Interviewer: The most distinctive residue of this site is a tryptophan, on a helix beside an exposed strand. What is the target, and what is known about how anything binds it?

Designer: It is a DUF6841 domain-containing protein from unclassified Alphaproteobacteria. Every structure and every outcome we discuss is computed; nothing here is measured at the bench.

Interviewer: Here are the two starting sequences, the second a nanobody, each numbered straight along the chain as shown.

Target: MLLVLAACETNPSAPSLSPERVVEQFMWGYTEAWNRHDSATIARDFYRTGPSVEEQTASLERGFEGLRAQGYKQSAIHEVKACITGEDTAWAAMKFSRIKADGEPLPPKDRASSYTLKKFADGWRITSLGGAVADQPLACPAA

Starting binder: EVQLVESGGGVVQPGGSLRLSCVASRIDPGRFFIAWYRQTPGNQRDWLATIVNSTSRLYADSVKGRFTVSRDNAKNTVYLQMNSLRPEDTALYYCRDQNTGYWGQGTLVTVSS

Co-folded model of the target and the binder:
Amino acid sequence: MLLVLAACETNPSAPSLSPERVVEQFMWGYTEAWNRHDSATIARDFYRTGPSVEEQTASLERGFEGLRAQGYKQSAIHEVKACITGEDTAWAAMKFSRIKADGEPLPPKDRASSYTLKKFADGWRITSLGGAVADQPLACPAA
Amino acid sequence: EVQLVESGGGVVQPGGSLRLSCVASRIDPGRFFIAWYRQTPGNQRDWLATIVNSTSRLYADSVKGRFTVSRDNAKNTVYLQMNSLRPEDTALYYCRDQNTGYWGQGTLVTVSS
């Protein structure tokens, strides 16, 4: 269960996770919500990309409707990388495939995305999404 | 060429369990992307589960909670653990390399009293 990762952060006697590990756990939580097509949870808990949670939710739902029209069901993650880029900023990237309801990959089979993150008072949020090249190694941004 | 060999099929009573194996050779490390399917006579093959490296395990709604896909890192082997088997699970079971589209030859599972 993906919530096991969150439980590690709620034990005050356990060692703190590294900042990179915290961002990775955030990205896995995001992936779980994405694979449920849960636009409201993504907008509320994972994004700060637009003017409001309501507008972000509507935008995400339109995106999911478009994906579902192509037969999309969920994403299979090949690799995750997270990098701390400043005191309250981070970068992450994923290599993944989109999988249709019949188990077939939705072309192109090899995909990658990158994410800029910022830590707010109430936790990390994705502030922008970018591209990454699927046939290149995932690497932290240069300074 | 990728080669896939399924095994572990057999006859089992309803409510029983079986573990299928898929030995996958000539797969690059870090590019493990294997799926299980099944087929009954006269029907198209149905997707069951997919495993990607050590990072993702995906299931069709029809088998979620009963079937589990896993990997033995040391042997390039993928397993399909099937629990609470029902007569409608009777089928020829295949694994497939999703990178190349190549199929194994299949292993027969019969669920019958």
């Amino acid at each position: 269960m993906l919530l096991v990762l969150a439980a590690c952060e709620t034990n005050p006697s356990a060692p703190s996770l590294s900042p990179e590990r915290v961002v990775e756990q955030f990205m896995w939580g995001y992936t779980e919500a994405w694979n449920r097509h849960d636009s409201a949870t993504i907008a509320r808990d994972f994004y700060r990309t637009g003017p409001s949670v309501e507008e972000q939710t509507a935008s995400l739902e339109r995106g999911f409707e478009g994906l579902r029209a192509q037969g999309y069901k969920q994403s299979a993650i090949h690799e995750v990388k997270a990098c701390i880029t400043g005191e309250d900023t981070a970068w992450a990237a994923m290599k993944f495939s989109r999988i249709k309801a019949d188990g077939e990959p939705l072309p192109p089979k090899d995909r990658a995305s990158s994410y800029t993150l910022k830590k707010f008072a109430d936790g990390w949020r994705i502030t922008s999404l970018g591209g990454a090249v699927a046939d290149q190694p995932l690497a932290c941004p240069a300074a | 060429e990728v080669q896939l060999v399924e095994s572990g099929g057999g006859v089992v009573q309803p409510g029983g369990s079986l573990r299928l194996s898929c030995v996958a050779s000539r797969i690059d490390p870090g590019r493990f992307f294997i799926a299980w399917y099944r087929q009954t006579p006269g029907n198209q093959r149905d997707w069951l589960a997919t495993i990607v490296n050590s990072t993702s395990r995906l299931y069709a709604d029809s088998v979620k909670g009963r079937f589990t896909v896993s990997r033995d890192n040391a042997k390039n082997t993928v397993y399909l653990q099937m629990n609470s088997l029902r007569p409608e699970d009777t089928a020829l079971y295949y694994c497939r390399d999703q990178n190349t589209g190549y199929w194994g030859q299949g292993t027969l599972v019969t669920v019958s009293s």

Interviewer: So where does the binder sit?

Designer: That tryptophan is the target's W28, and the binder's T55, in CDR2, packs on it. Other CDR2 residues line the target strand from Q74 to H78. In CDR1, the binder's F33 covers H78, S97, I99, P105 and K109. In CDR3, R96 pairs with the target's E104, while Q98 hydrogen-bonds to the backbone of G103. This starting design is the first reference.

Interviewer: Take the edge of CDR1 first. What does R31K do?

Designer: The model sees practically no change, so the reference stays as it is. R31 forms a salt bridge with the target's D110 but also sits near K109, which has the same charge. K31 makes no steady contact with the target. Perhaps the attraction and the repulsion roughly cancel, so little is lost with both.

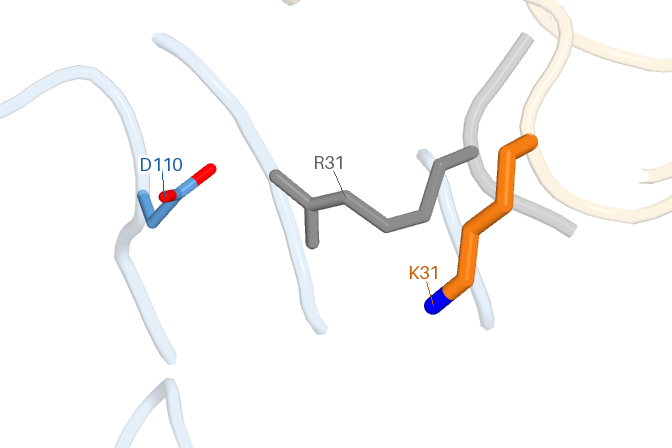
R31K on the binder, near the target's D110, with the old side chain in gray, the new one in orange and the target's residues in blue. Here and below, any dashes link polar atoms that lie close in one sampled model; the text counts only contacts that most of the models share.

Interviewer: Next, CDR2. N53 is small and polar. What about N53R?

Designer: This mutant ranks far worse. In the reference, the N53 side chain hydrogen-bonds to the backbone of the target's H78. With R53, the model settles on no reliable placement, so there are no new contacts to read. The larger, charged side chain may not fit where asparagine does.

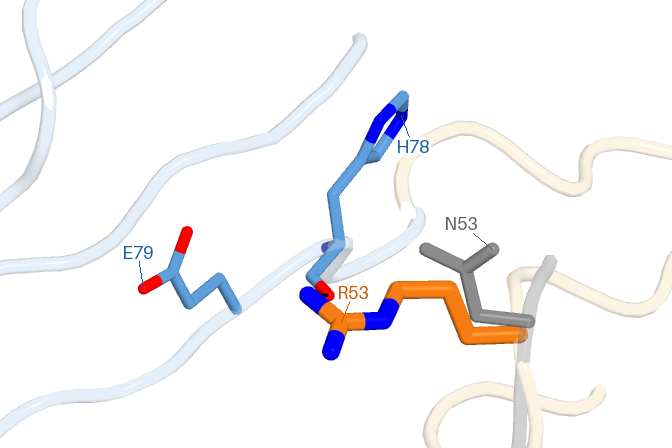
N53R on the binder, with the target's H78 and E79.

Interviewer: Now a double mutant on the same reference: F33Q in CDR1 with T55F in CDR2.

Designer: The predicted effect is strongly negative. F33 has its broad packing surface, and T55 both packs on W28 and hydrogen-bonds to the backbone of the target's I77. Neither replacement has a trustworthy pose. Q33 gives up an aromatic ring and F55 gives up a hydroxyl; either loss could matter, and the pair can't say which does.

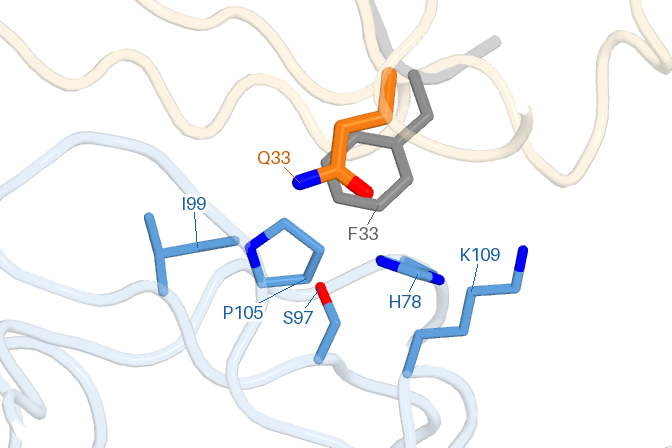
F33Q on the binder, with the target's H78, S97, I99, P105 and K109.

Interviewer: What if position 33 stays greasy? F33L comes with Y59F, at the far end of CDR2.

Designer: It scores far below the reference. L33 is still hydrophobic but lacks the ring that lies over H78, I99 and P105. Y59 only grazes the target's K73 and Q74, and F59 merely drops its hydroxyl. The model again has no dependable pose, so the smaller, non-aromatic L33 is a plausible culprit, not a proven one.

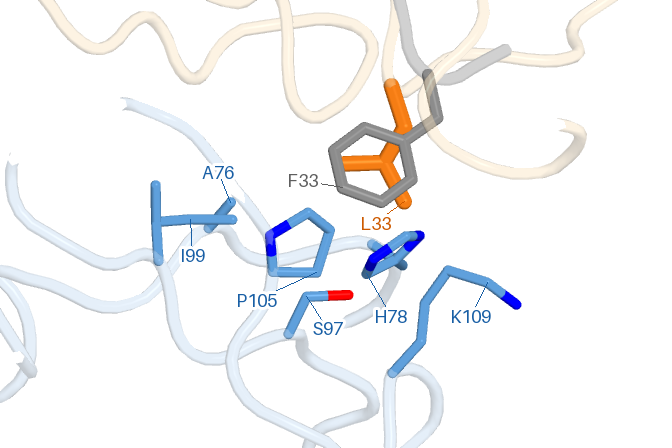
F33L on the binder, laid onto the earlier design's pose, with the target's A76, H78, S97, I99, P105 and K109.

Interviewer: And F33M, paired with L58W in CDR2?

Designer: By the model, this mutant is much less likely to bind. Methionine is another flexible, non-aromatic stand-in for F33. L58 packs on the target's Q74, A76 and I99, and tryptophan is much bulkier. Without a confident placement for either, the fault could lie with the missing ring, the added bulk or both.

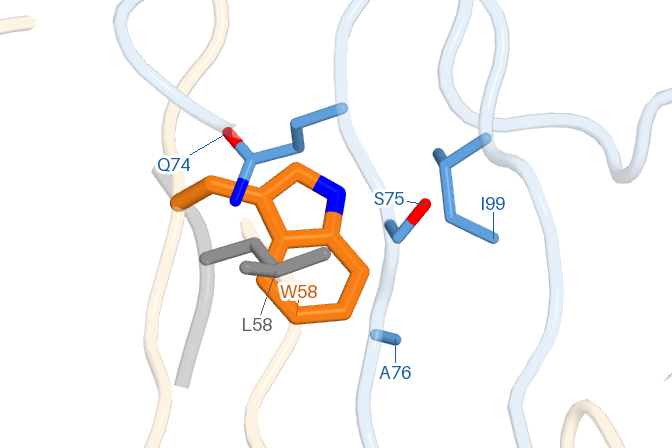
L58W on the binder, with the target's Q74, S75, A76 and I99.

Interviewer: Go the other way at 58, then: L58G, together with N53T.

Designer: That is expected to be a much weaker binder. G58 has no side chain to cover Q74, A76 and I99, while T53 replaces the asparagine that bonds to the H78 backbone. The pose is unreliable here too. Losing the leucine's hydrophobic surface is a reasonable explanation, but the N53T mutation may contribute.

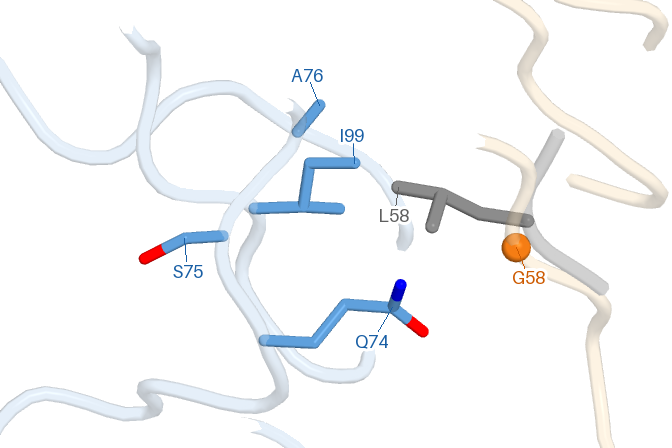
L58G on the binder, with the target's Q74, S75, A76 and I99.

Interviewer: Two neighbors in CDR2 now, T55Y and S56W. Both add an aromatic ring close to W28.

Designer: The pair ranks far worse. In the reference, T55 and S56 each hydrogen-bond through their side chains to the backbone of I77; T55 also packs on W28, and S56 on A76. The model can't place Y55 and W56 with confidence. Two large side chains may simply be too much for this stretch, though the mutant doesn't separate them.

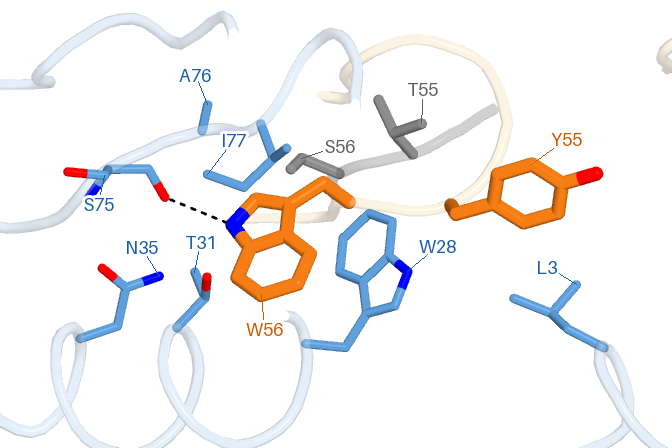
S56W and T55Y on the binder, with the target's L3, W28, T31, N35, S75, A76 and I77.

Interviewer: Back to position 53 with a single mutation, N53G.

Designer: The prediction is heavily negative. Glycine has no side chain, so it can't replace the asparagine's hydrogen bond to the H78 backbone, and no confident pose emerges. Since this mutation stands alone, the computed loss belongs to it: in this reference, N53 matters.

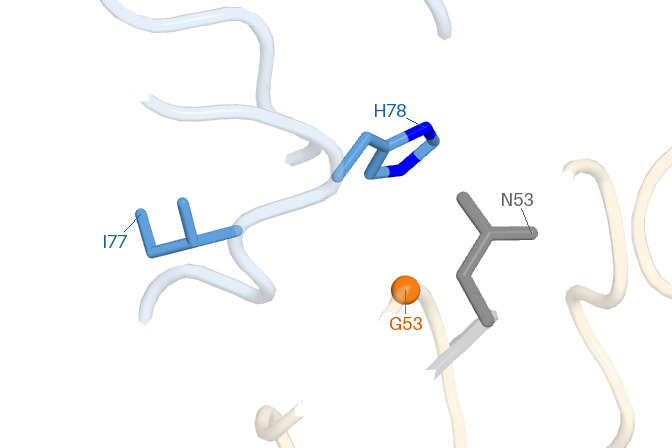
N53G on the binder, with the target's I77 and H78.

Interviewer: Over to CDR3. What happens with Q98T?

Designer: It ranks better and becomes the new reference, so T98 is carried forward. Q98 hydrogen-bonds to the backbone of the target's G103; T98 gives that up and packs on P105 instead. Nearby, the binder's N99 gains a hydrogen bond to K109, while F33 no longer packs on P105. A compact side chain with a methyl group probably suits the proline better.

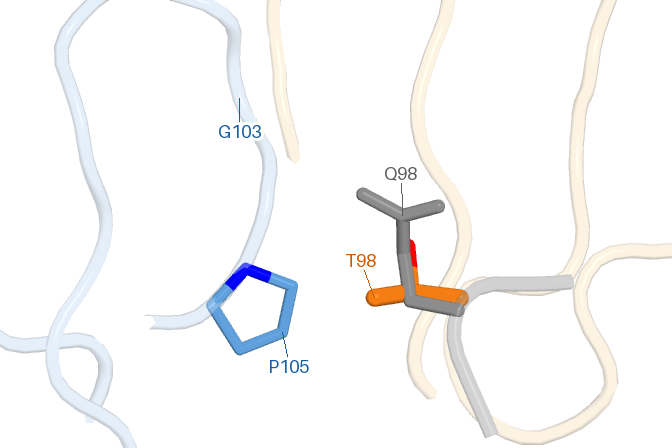
Q98T on the binder, with the target's G103 and P105.

Interviewer: Still in CDR3, and now with T98 in place: R96Y.

Designer: This one falls far below the reference. R96 forms a salt bridge with the target's E104, and Y96 finds no steady partner. The whole pose shifts, and the binder's Y37 and N53 lose their hydrogen bonds to E104 and the H78 backbone. Tyrosine carries no positive charge to answer E104, which probably explains much of the drop.

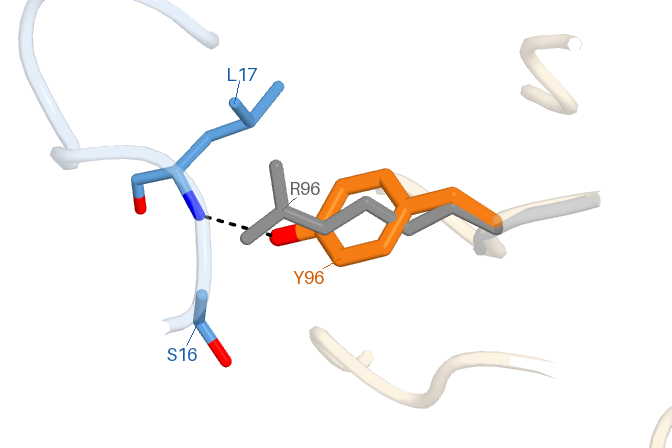
R96Y on the binder, with the old binder laid onto the new pose and the target's S16 and L17 drawn.

Interviewer: Then T98K, which puts a positive charge beside that same loop?

Designer: The model puts it well behind the reference. T98 packs on P105, whereas K98 has no credible placement. A long, charged side chain is probably a poor match for a proline surface, even with E104 close by.

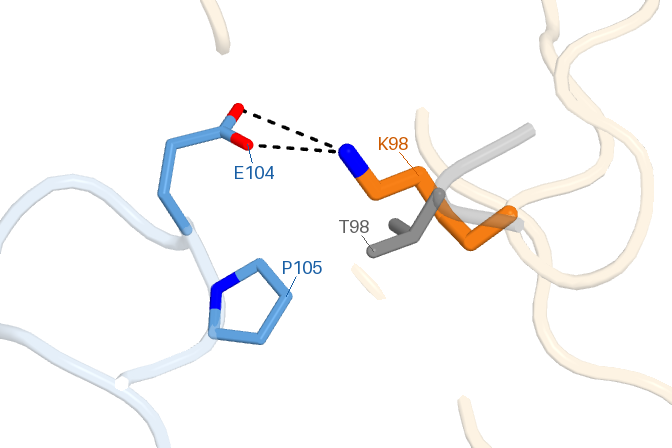
T98K on the binder, with the target's E104 and P105.

Interviewer: A double mutant across two loops: T55R in CDR2 and T98V in CDR3.

Designer: The predicted effect is positive, and both mutations enter the reference. R55 still packs on W28 and adds a salt bridge with the target's E32 and a hydrogen bond to Q25, though it loses T55's bond to the I77 backbone. V98 keeps the packing on P105. Elsewhere, N53 now also bonds to the I77 backbone, and F33 reaches A76. The new charge pairing is an attractive reason, but the two mutations can't be credited separately.

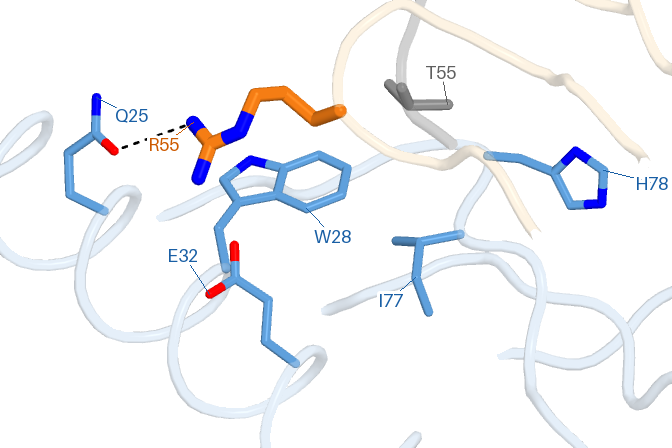
T55R on the binder, with the target's Q25, W28, E32, I77 and H78.

Interviewer: With R55 and V98 in the reference, what about S56A plus R96L?

Designer: It is expected to bind far more weakly. A56 lacks the hydroxyl that bonds to the I77 backbone, and L96 lacks the charge that pairs with E104. Neither has a confident pose. The R96Y result makes the lost charge a strong suspect, but S56A may add to the damage.

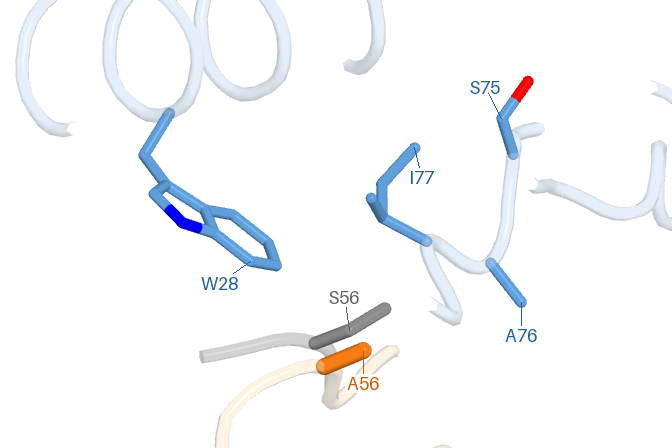
S56A on the binder, laid onto the earlier design's pose, with the target's W28, S75, A76 and I77.

Interviewer: F32M in CDR1 comes with N53R, a mutation we have already seen alone in the starting design. Does the changed background matter?

Designer: It seems to: this mutant scores above the reference, and M32 and R53 are kept. Neither F32 nor M32 touches the target steadily. R53 loses the asparagine's bonds to the I77 and H78 backbones and only skims H78 and E79. Meanwhile, the binder's S54 gains a bond to the I77 backbone and packs on W28 and H78. That may compensate, but the contacts don't show which mutation brings it about.

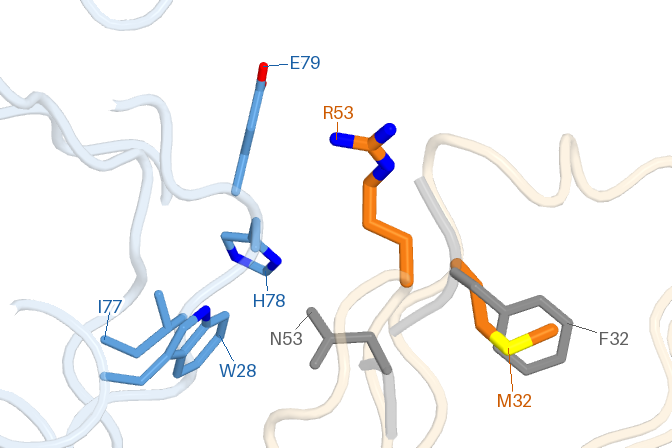
N53R and F32M on the binder, with the target's W28, I77, H78 and E79.

Interviewer: So does the arginine itself matter? Try R53T.

Designer: The model calls it level, and the reference keeps R53. T53 has no steady contact, and S54 stops packing on H78, yet the ranking hardly moves. R53's light touch on H78 and E79 probably contributes little.

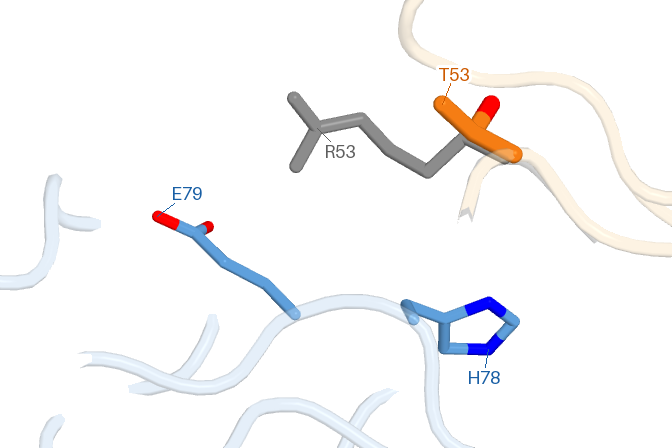
R53T on the binder, with the target's H78 and E79.

Interviewer: And S56L with V98L, two larger hydrophobic side chains?

Designer: By the model, it is much less likely to bind. L56 still packs on W28, A76 and I77 but loses the serine's bond to the I77 backbone. L98 only brushes G103, P105 and K109, where V98 packs on P105. L58 also loses its packing on S75 and I99. The extra bulk may disturb the fit, but the mutations aren't separated.

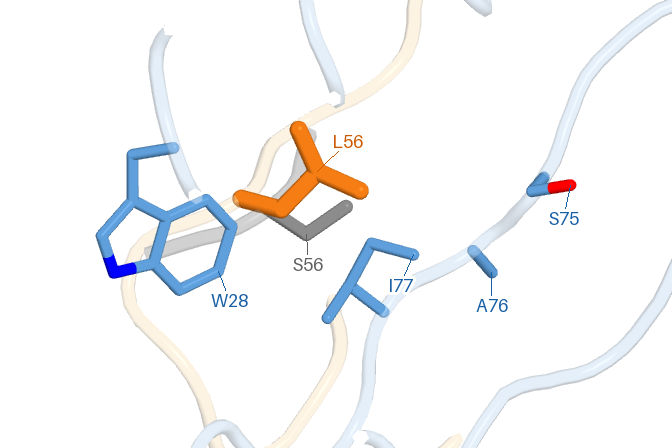
S56L on the binder, with the target's W28, S75, A76 and I77.

Interviewer: That was the last mutant. Which design stands at the end?

Designer: The reference with F32M, N53R, T55R and Q98V, which is predicted to be a far stronger binder than the start.

Final binder: EVQLVESGGGVVQPGGSLRLSCVASRIDPGRMFIAWYRQTPGNQRDWLATIVRSRSRLYADSVKGRFTVSRDNAKNTVYLQMNSLRPEDTALYYCRDVNTGYWGQGTLVTVSS

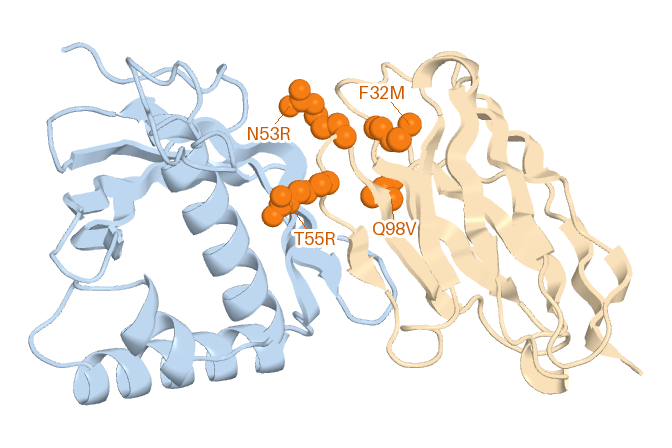
The whole final complex, with the target in pale blue, the binder in pale orange and the side chains that differ from the start as orange spheres.

Interviewer: What, then, does this target want from a binder?

Designer: The predictions favor an aromatic at 33, over H78, S97 and I99; glutamine, leucine and methionine all fail there, though always with a partner mutation. They favor arginine at 96 to answer E104, the clearest charge requirement. At 98, they favor a compact side chain against P105: threonine works alone and valine works alongside T55R, while lysine fails and leucine fails in a pair.

Along the strand, keep leucine at 58 and serine at 56, whose hydroxyl reaches the I77 backbone; their replacements all fail, but only in pairs. Near W28, arginine at 55 looks better than phenylalanine or tyrosine, again with partners involved. Position 53 depends on its surroundings: asparagine matters at first, yet arginine and threonine rank alike once S54 takes up contacts with the strand. Above all, avoid losing the charge at 96, and be wary of bulk along the strand.